Nanobody substitutions against an Aenigmatarchaeota HTH iclR-type domain protein

The target is the HTH iclR-type domain-containing protein from a Candidatus Aenigmatarchaeota archaeon.

Target sequence: MEKSKRPSFYKNTSENVLKIFDVLKKARDEDGSYLTVSEISRRSGLHRWTVSRTIDMYMSQFLDVVMPEELEHVGVKIKLVRLSDPGIKKDAVLRSIRIKI

Starting nanobody, numbered sequentially along the chain: QVQLQESGGGLVQAGGSLRLSCATSTHTLSEYVFAWFRQAPGKEREFVAVLFPSGTDTDYANSVKNRFTISRDNAKNTVYLQMNSLKPEDTAVYYCAAGKIEPRRNGSYTSLNWGQGTQVTVSS

Co-folded model of the target and the binder:
Amino acid sequence: MEKSKRPSFYKNTSENVLKIFDVLKKARDEDGSYLTVSEISRRSGLHRWTVSRTIDMYMSQFLDVVMPEELEHVGVKIKLVRLSDPGIKKDAVLRSIRIKI
Amino acid sequence: QVQLQESGGGLVQAGGSLRLSCATSTHTLSEYVFAWFRQAPGKEREFVAVLFPSGTDTDYANSVKNRFTISRDNAKNTVYLQMNSLKPEDTAVYYCAAGKIEPRRNGSYTSLNWGQGTQVTVSS
């Protein structure tokens, strides 16, 4: 990809959303556990910055996000994430980000 | 409140290993963040390890990386700290701590609940 060209915004965003969704759906179905951004990054193959940005910009209405501030006081700074409803379908998430570019 | 009881401490020679156990009163370990802390005489309590709700995501203090492993056994409702290559500087009281992660947003903070501690002494 040339340095001066922009990648397809919708295609790249949709791919990142789907990878993150699949990780969160599997965890939600297995035991309902929350995942850190780092764990989502490891399971999805996406960089941590990409995971955090994609969640914050495109997925937040579908997610429970927990930031335990008391743990920050003891040096553990984390954001924990899961699908808010195990019944959320990937199509619903994709529809919410559908933007003609 | 989740109840926590540590065990498995004792006296061990430098280079040795111990496994600490933290028995919990919960049947749903995936609802919690679990951590180990330690406190040596005359020092402040310090972070050792954390286990996140997935049971596979962890973090460690630099001083114990690659020597200590936090884990859990959901069937036994127990969290562990495997301590290898022990050094005299690891001598401390070790505390298990837990913070519940609520199913809905309650979680701008989580109060840690603490066990009573177990003594680890590493002799040279």

All structures and changes in binding described here are computed predictions, not measurements.

The first variant has aspartate in place of Ser54 in CDR2 and isoleucine in place of Glu102 in CDR3. Predicted binding is reduced compared with the parent, the best design so far, which here is the starting nanobody. Ser54 only grazes the target's Ser33, Tyr34, Leu35 and Arg43, and Glu102 grazes its Tyr34. The variant has no reliable pose, and these light contacts do not show which substitution is responsible.

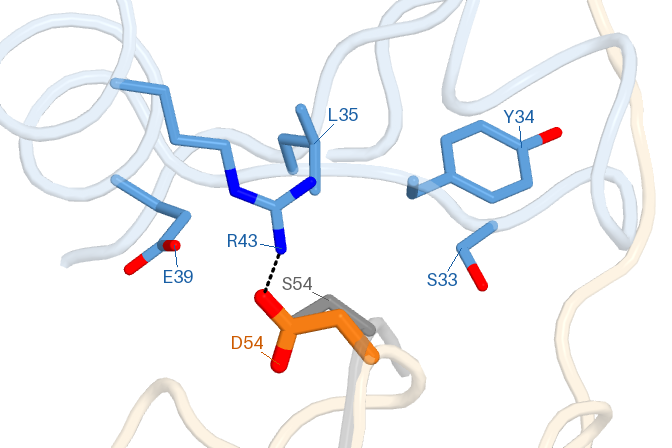
Aspartate in place of Ser54, with the old side chain in gray, the new one in orange and the target's Ser33, Tyr34, Leu35, Glu39 and Arg43 in blue. Each close-up shows one of several predicted models, with close polar atoms joined by dashes; the description keeps to bonds found in a majority of the models.

With leucine in place of Asp57 in CDR2 and phenylalanine in place of Arg105 in CDR3, predicted affinity is much lower. In the parent, Asp57 hydrogen-bonds to the target's Thr36 and forms a salt bridge with Arg42, while lying against the like-charged Glu39. Arg105 has no lasting contact. The variant cannot be placed with confidence. A hydrophobic leucine may suit this charged patch poorly, but the phenylalanine could also contribute.

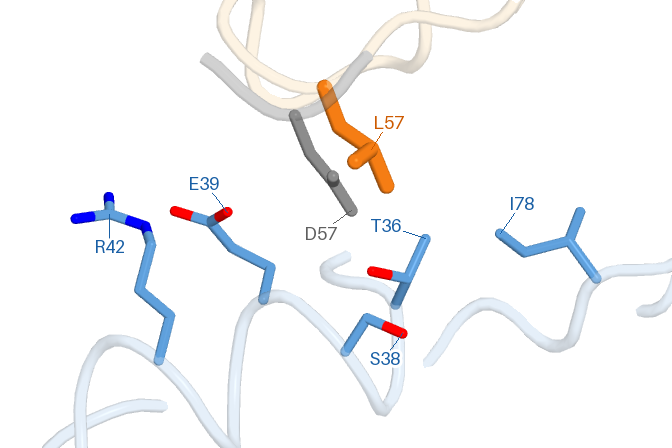
Leucine in place of Asp57, near the target's Thr36, Glu39 and Arg42.

Glutamate in place of Asp57, together with alanine in place of Gly107 in CDR3, is expected to hurt. No dependable pose emerges. Glutamate keeps the negative charge but carries it one carbon further, perhaps too far to fit beside the target's Thr36 and Glu39. Gly107 only brushes the target's Val66 and Met67, though losing a glycine can also restrict a loop's shape.

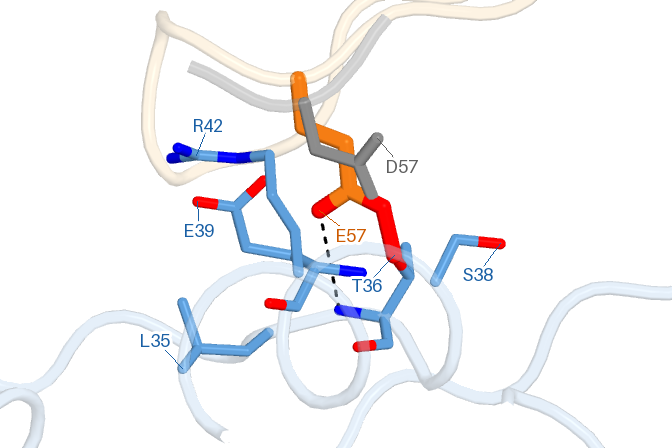
Glutamate in place of Asp57, near the target's Thr36, Glu39 and Arg42.

The next variant combines lysine in place of Asp57 with asparagine in place of Leu112 in CDR3. The modelled interaction gets much weaker, and the pose is uncertain. Lysine could in principle pair with the target's Glu39, but it is long and brings a positive charge toward Arg42. Leu112 makes a backbone hydrogen bond to the target's Glu70 in the parent, so two contact sites change at once and neither can be singled out. The starting nanobody remains the parent.

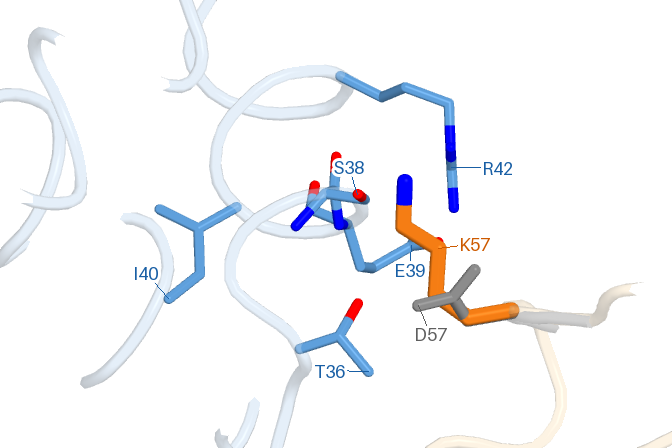
Lysine in place of Asp57, with the variant laid onto the parent's pose near the target's Thr36, Glu39 and Arg42.

Arginine in place of Val33 in CDR1 lowers predicted affinity. The valine lightly touches the target's Leu71 and Leu80, and the arginine variant has no trustworthy pose. A long, charged side chain is probably hard to accommodate beside two leucines, even where the original contact is faint.

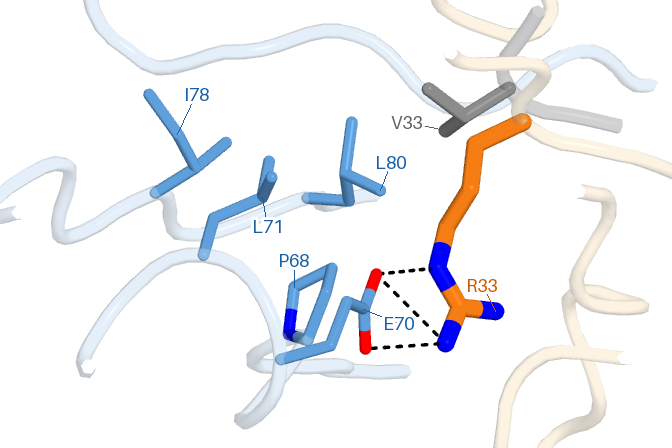
Arginine in place of Val33, near the target's Glu70, Leu71, Ile78 and Leu80.

With serine in place of Asp57 as the only substitution, predicted binding is essentially unchanged. The hydrogen bond to the target's Thr36 and the salt bridge to Arg42 disappear, but so does the like charge beside Glu39. Ser57 rests against that glutamate and hydrogen-bonds to it through a backbone contact, and the binder's Ser54 gains a hydrogen bond to it too. The gains and losses appear to cancel, and the parent is kept.

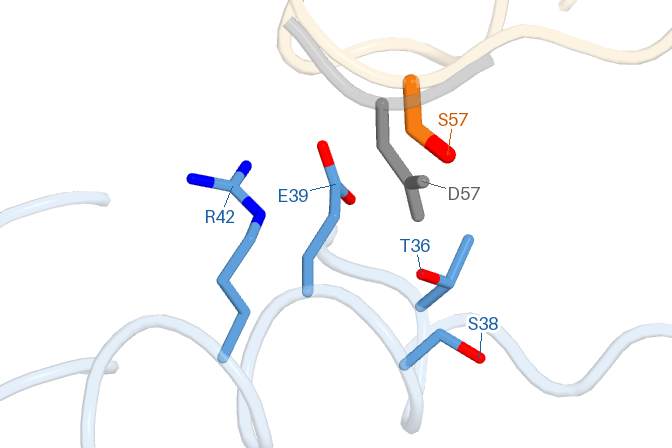
Serine in place of Asp57, near the target's Thr36, Glu39 and Arg42.

Histidine in place of Arg105 makes no appreciable difference to predicted binding. Neither side chain holds a contact with the target, which probably explains the tolerance. The substitution is not carried forward.

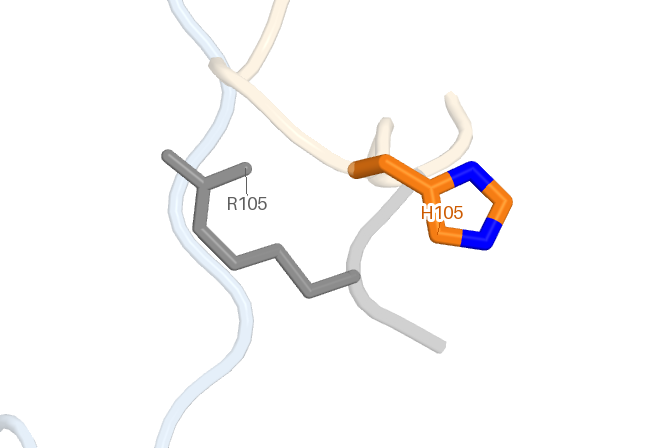
Histidine in place of Arg105, with the parent laid onto the variant's pose and no target residue close enough to draw.

Serine in place of Asp57 is next paired with serine in place of Tyr109 in CDR3. Predicted binding is improved. Ser57 again lies against the target's Glu39, and the binder's Ser54 again hydrogen-bonds to it. Tyr109 skims the target's Met67, Pro68 and Glu69, whereas Ser109 makes no persistent contact. Since Ser57 alone is neutral, the gain seems to come from Ser109 or from the combination. Removing a bulky ring may let CDR3 settle more easily, although the contacts do not establish this. The variant becomes the parent, with both serines.

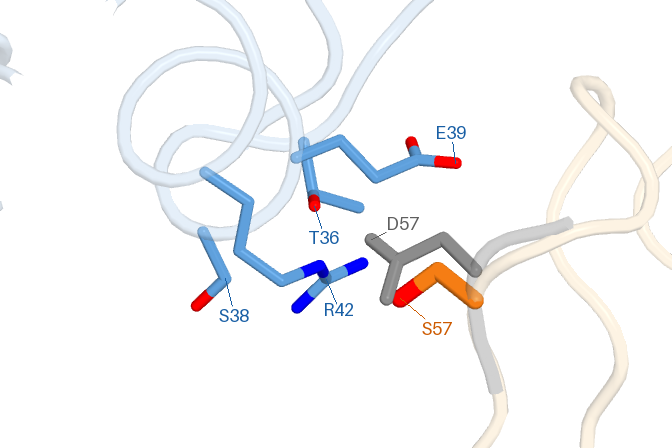
Serine in place of Asp57 in the two-serine variant, near the target's Thr36, Glu39 and Arg42.

With isoleucine in place of Phe52 in CDR2 and lysine in place of Ser111 in CDR3, the modelled interaction gets weaker. Phe52 covers the target's Thr36, Ile78 and Leu80, while isoleucine reaches only Leu80. Both side chains at binder position 111 merely graze the target's Glu70. The nanobody shifts, gaining some contacts through Phe47, Val50 and Ser54, but losing Pro53's contact with the target's Leu80 and the hydrogen bonds from Ser54 and Thr56 to the target's Glu39. Loss of the ring is a plausible cause, though the lysine is not tested separately.

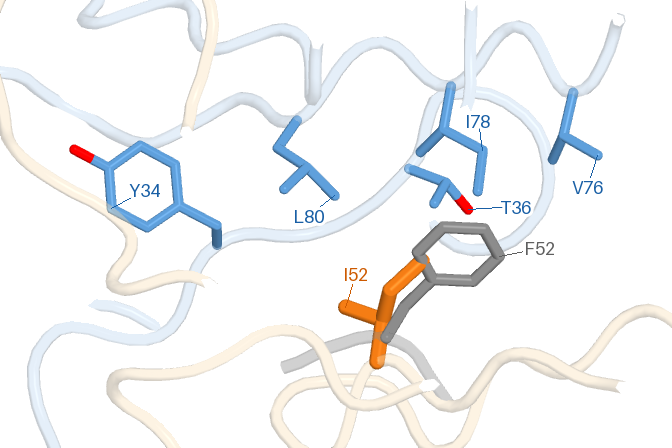
Isoleucine in place of Phe52, near the target's Thr36, Val76, Ile78 and Leu80.

Methionine in place of Phe52, on its own, sharply reduces predicted binding and leaves no reliable pose. Methionine is hydrophobic, so that property alone does not seem to be enough. The surface formed by the target's Thr36, Ile78 and Leu80 probably suits a broad, rigid ring better than a flexible chain.

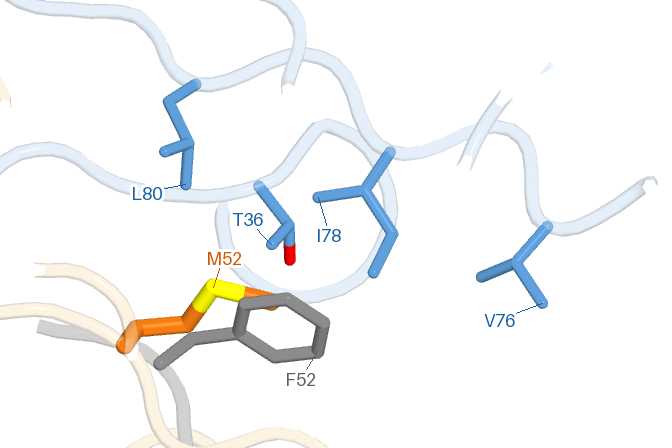
Methionine in place of Phe52, near the target's Thr36, Val76, Ile78 and Leu80.

Another variant has aspartate in place of Ser57 and valine in place of Glu102. Predicted affinity is lower. Asp57 recovers the hydrogen bond to the target's Thr36 and again sits near the like-charged Glu39, this time without the salt bridge to Arg42. The binder's Phe37 gains contact with the target's Leu71, but hydrogen bonds are lost from Ser54 to the target's Glu39 and from Thr56 to its Arg43. Val102, like the glutamate, only brushes the target's Tyr34 and Val66. Either substitution could account for the drop.

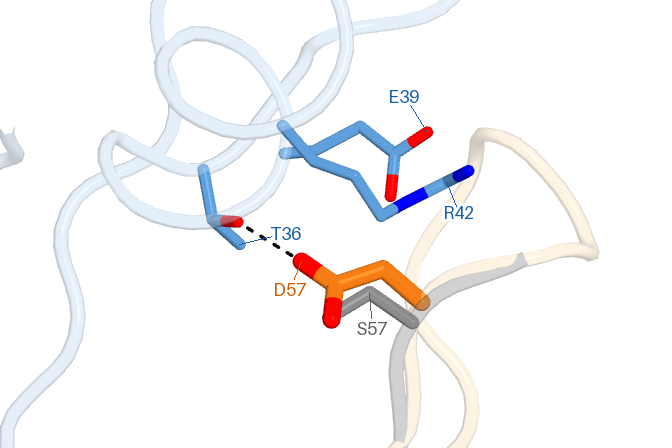
Aspartate in place of Ser57, near the target's Thr36, Glu39 and Arg42.

Proline in place of Ser109 is expected to hurt. It adds only a glancing contact with the target's Glu69, which does little to explain the result. Proline restricts the backbone and may hold CDR3 in a less suitable shape.

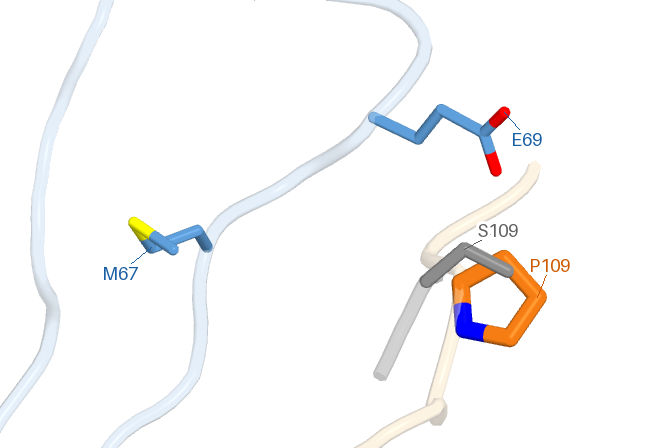
Proline in place of Ser109, near the target's Met67 and Glu69.

For threonine in place of Ser109 with tyrosine in place of Leu112, predicted binding is reduced. Thr109 grazes the target's Glu69. Tyr112 still lies against the target's Glu70 but lacks the backbone hydrogen bond that Leu112 makes to it. That loss may matter, as may the extra bulk at either position.

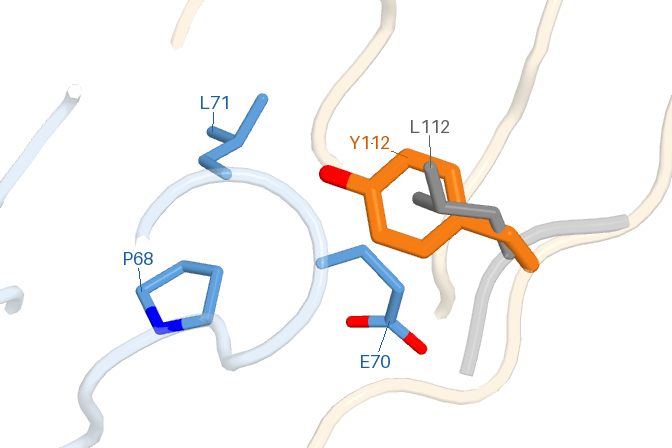
Tyrosine in place of Leu112, near the target's Pro68, Glu70 and Leu71.

Lysine in place of Phe52 makes the modelled interaction far weaker, with no credible pose. It removes the ring from the target's Thr36, Ile78 and Leu80 and brings a charge to a largely nonpolar surface. As with isoleucine and methionine, the result suggests that this site depends on the ring's shape. The two-serine design stays the parent.

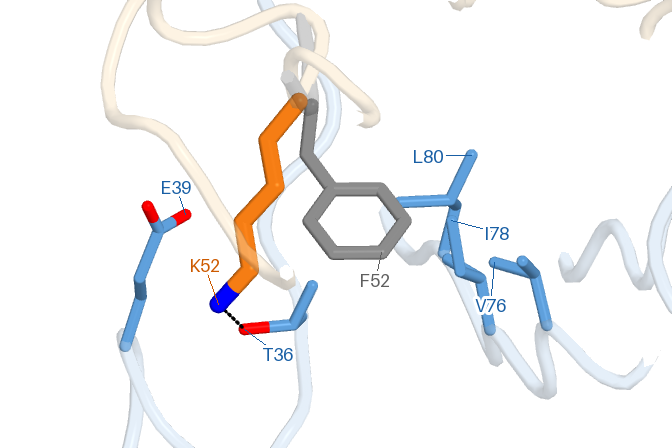
Lysine in place of Phe52, near the target's Thr36, Val76, Ile78 and Leu80.

With leucine in place of Gly99 in CDR3, predicted affinity is much higher. Glycine has no lasting contact, whereas leucine nestles against the target's Pro68 and the helical residues Glu70 and Leu71. The binder's Val33 now also packs against that Leu71, and Thr110 forms backbone and side-chain hydrogen bonds with the target's Glu70. Contacts from the binder's Phe47 to the target's Val74 and from Pro53 to its Leu80 are lost. The leucine probably fills an empty space, burying nonpolar surface and steadying its neighbours. This variant becomes the parent.

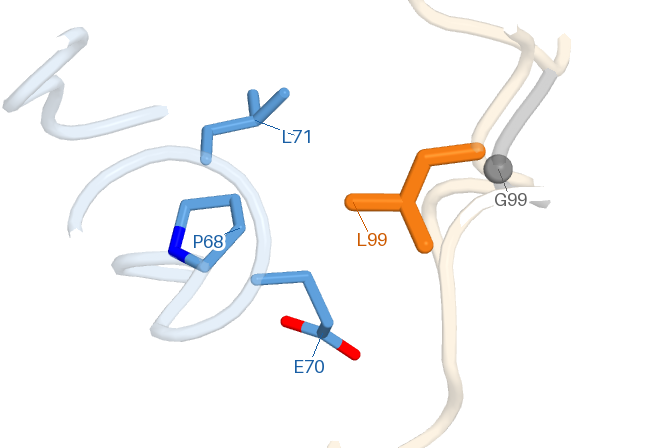
Leucine in place of Gly99, near the target's Pro68, Glu70 and Leu71.

Aspartate in place of Ser57, now with isoleucine in place of Leu112, leaves predicted binding about the same. Asp57 regains both the hydrogen bond to the target's Thr36 and the salt bridge to Arg42, along with the like charge beside Glu39. Ile112 lies against the target's Glu70, whereas the parent's Leu112 touches Val74, and the binder's Thr110 loses its backbone hydrogen bond to Glu70. These exchanges seem to balance, and neither substitution is kept.

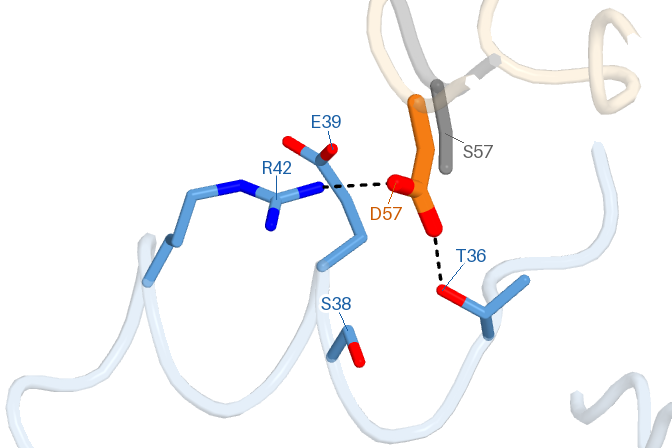
Aspartate in place of Ser57 in the Leu99 design, near the target's Thr36, Glu39 and Arg42.

The best design overall has serine in place of Asp57, leucine in place of Gly99 and serine in place of Tyr109. Its predicted binding is much stronger than the starting nanobody's, and its interface is modelled with confidence.

Final sequence: QVQLQESGGGLVQAGGSLRLSCATSTHTLSEYVFAWFRQAPGKEREFVAVLFPSGTSTDYANSVKNRFTISRDNAKNTVYLQMNSLKPEDTAVYYCAALKIEPRRNGSSTSLNWGQGTQVTVSS

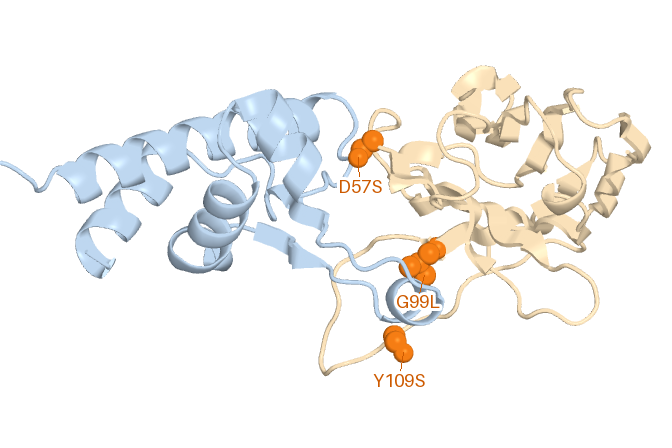
The final complex, with the target in pale blue, the binder in pale orange and the side chains that differ from the start as orange spheres.

The predictions favor a binder that covers this target's nonpolar surface with well-fitted hydrophobic side chains. The clearest preferences are phenylalanine at binder position 52, over the target's Thr36, Val76 and Ile78, and leucine at 99, against its Pro68, Glu70 and Leu71. Around them, Val33 meets the target's Leu71, framework residues Phe37 and Phe47 meet its Val74 and Val76, and Leu112 also touches its Val74. Ile101 spans the target's Tyr34, Val66 and Leu80. Of these supporting positions, only 33 and 112 are varied.

At the charged patches, the models favor small polar side chains. The binder's Ser54 and Thr56 hydrogen-bond to the target's Glu39, with Thr56 also reaching its Arg43, while Thr110 and Arg104 engage its Glu70. Serine and aspartate both serve at binder position 57, and serine does best among the residues tried at 109. The predictions argue against replacing the ring at 52, putting arginine at 33 or putting proline at 109. Longer side chains at 57 and hydrophobic ones at 102 also look unfavorable, though that evidence comes only from paired substitutions.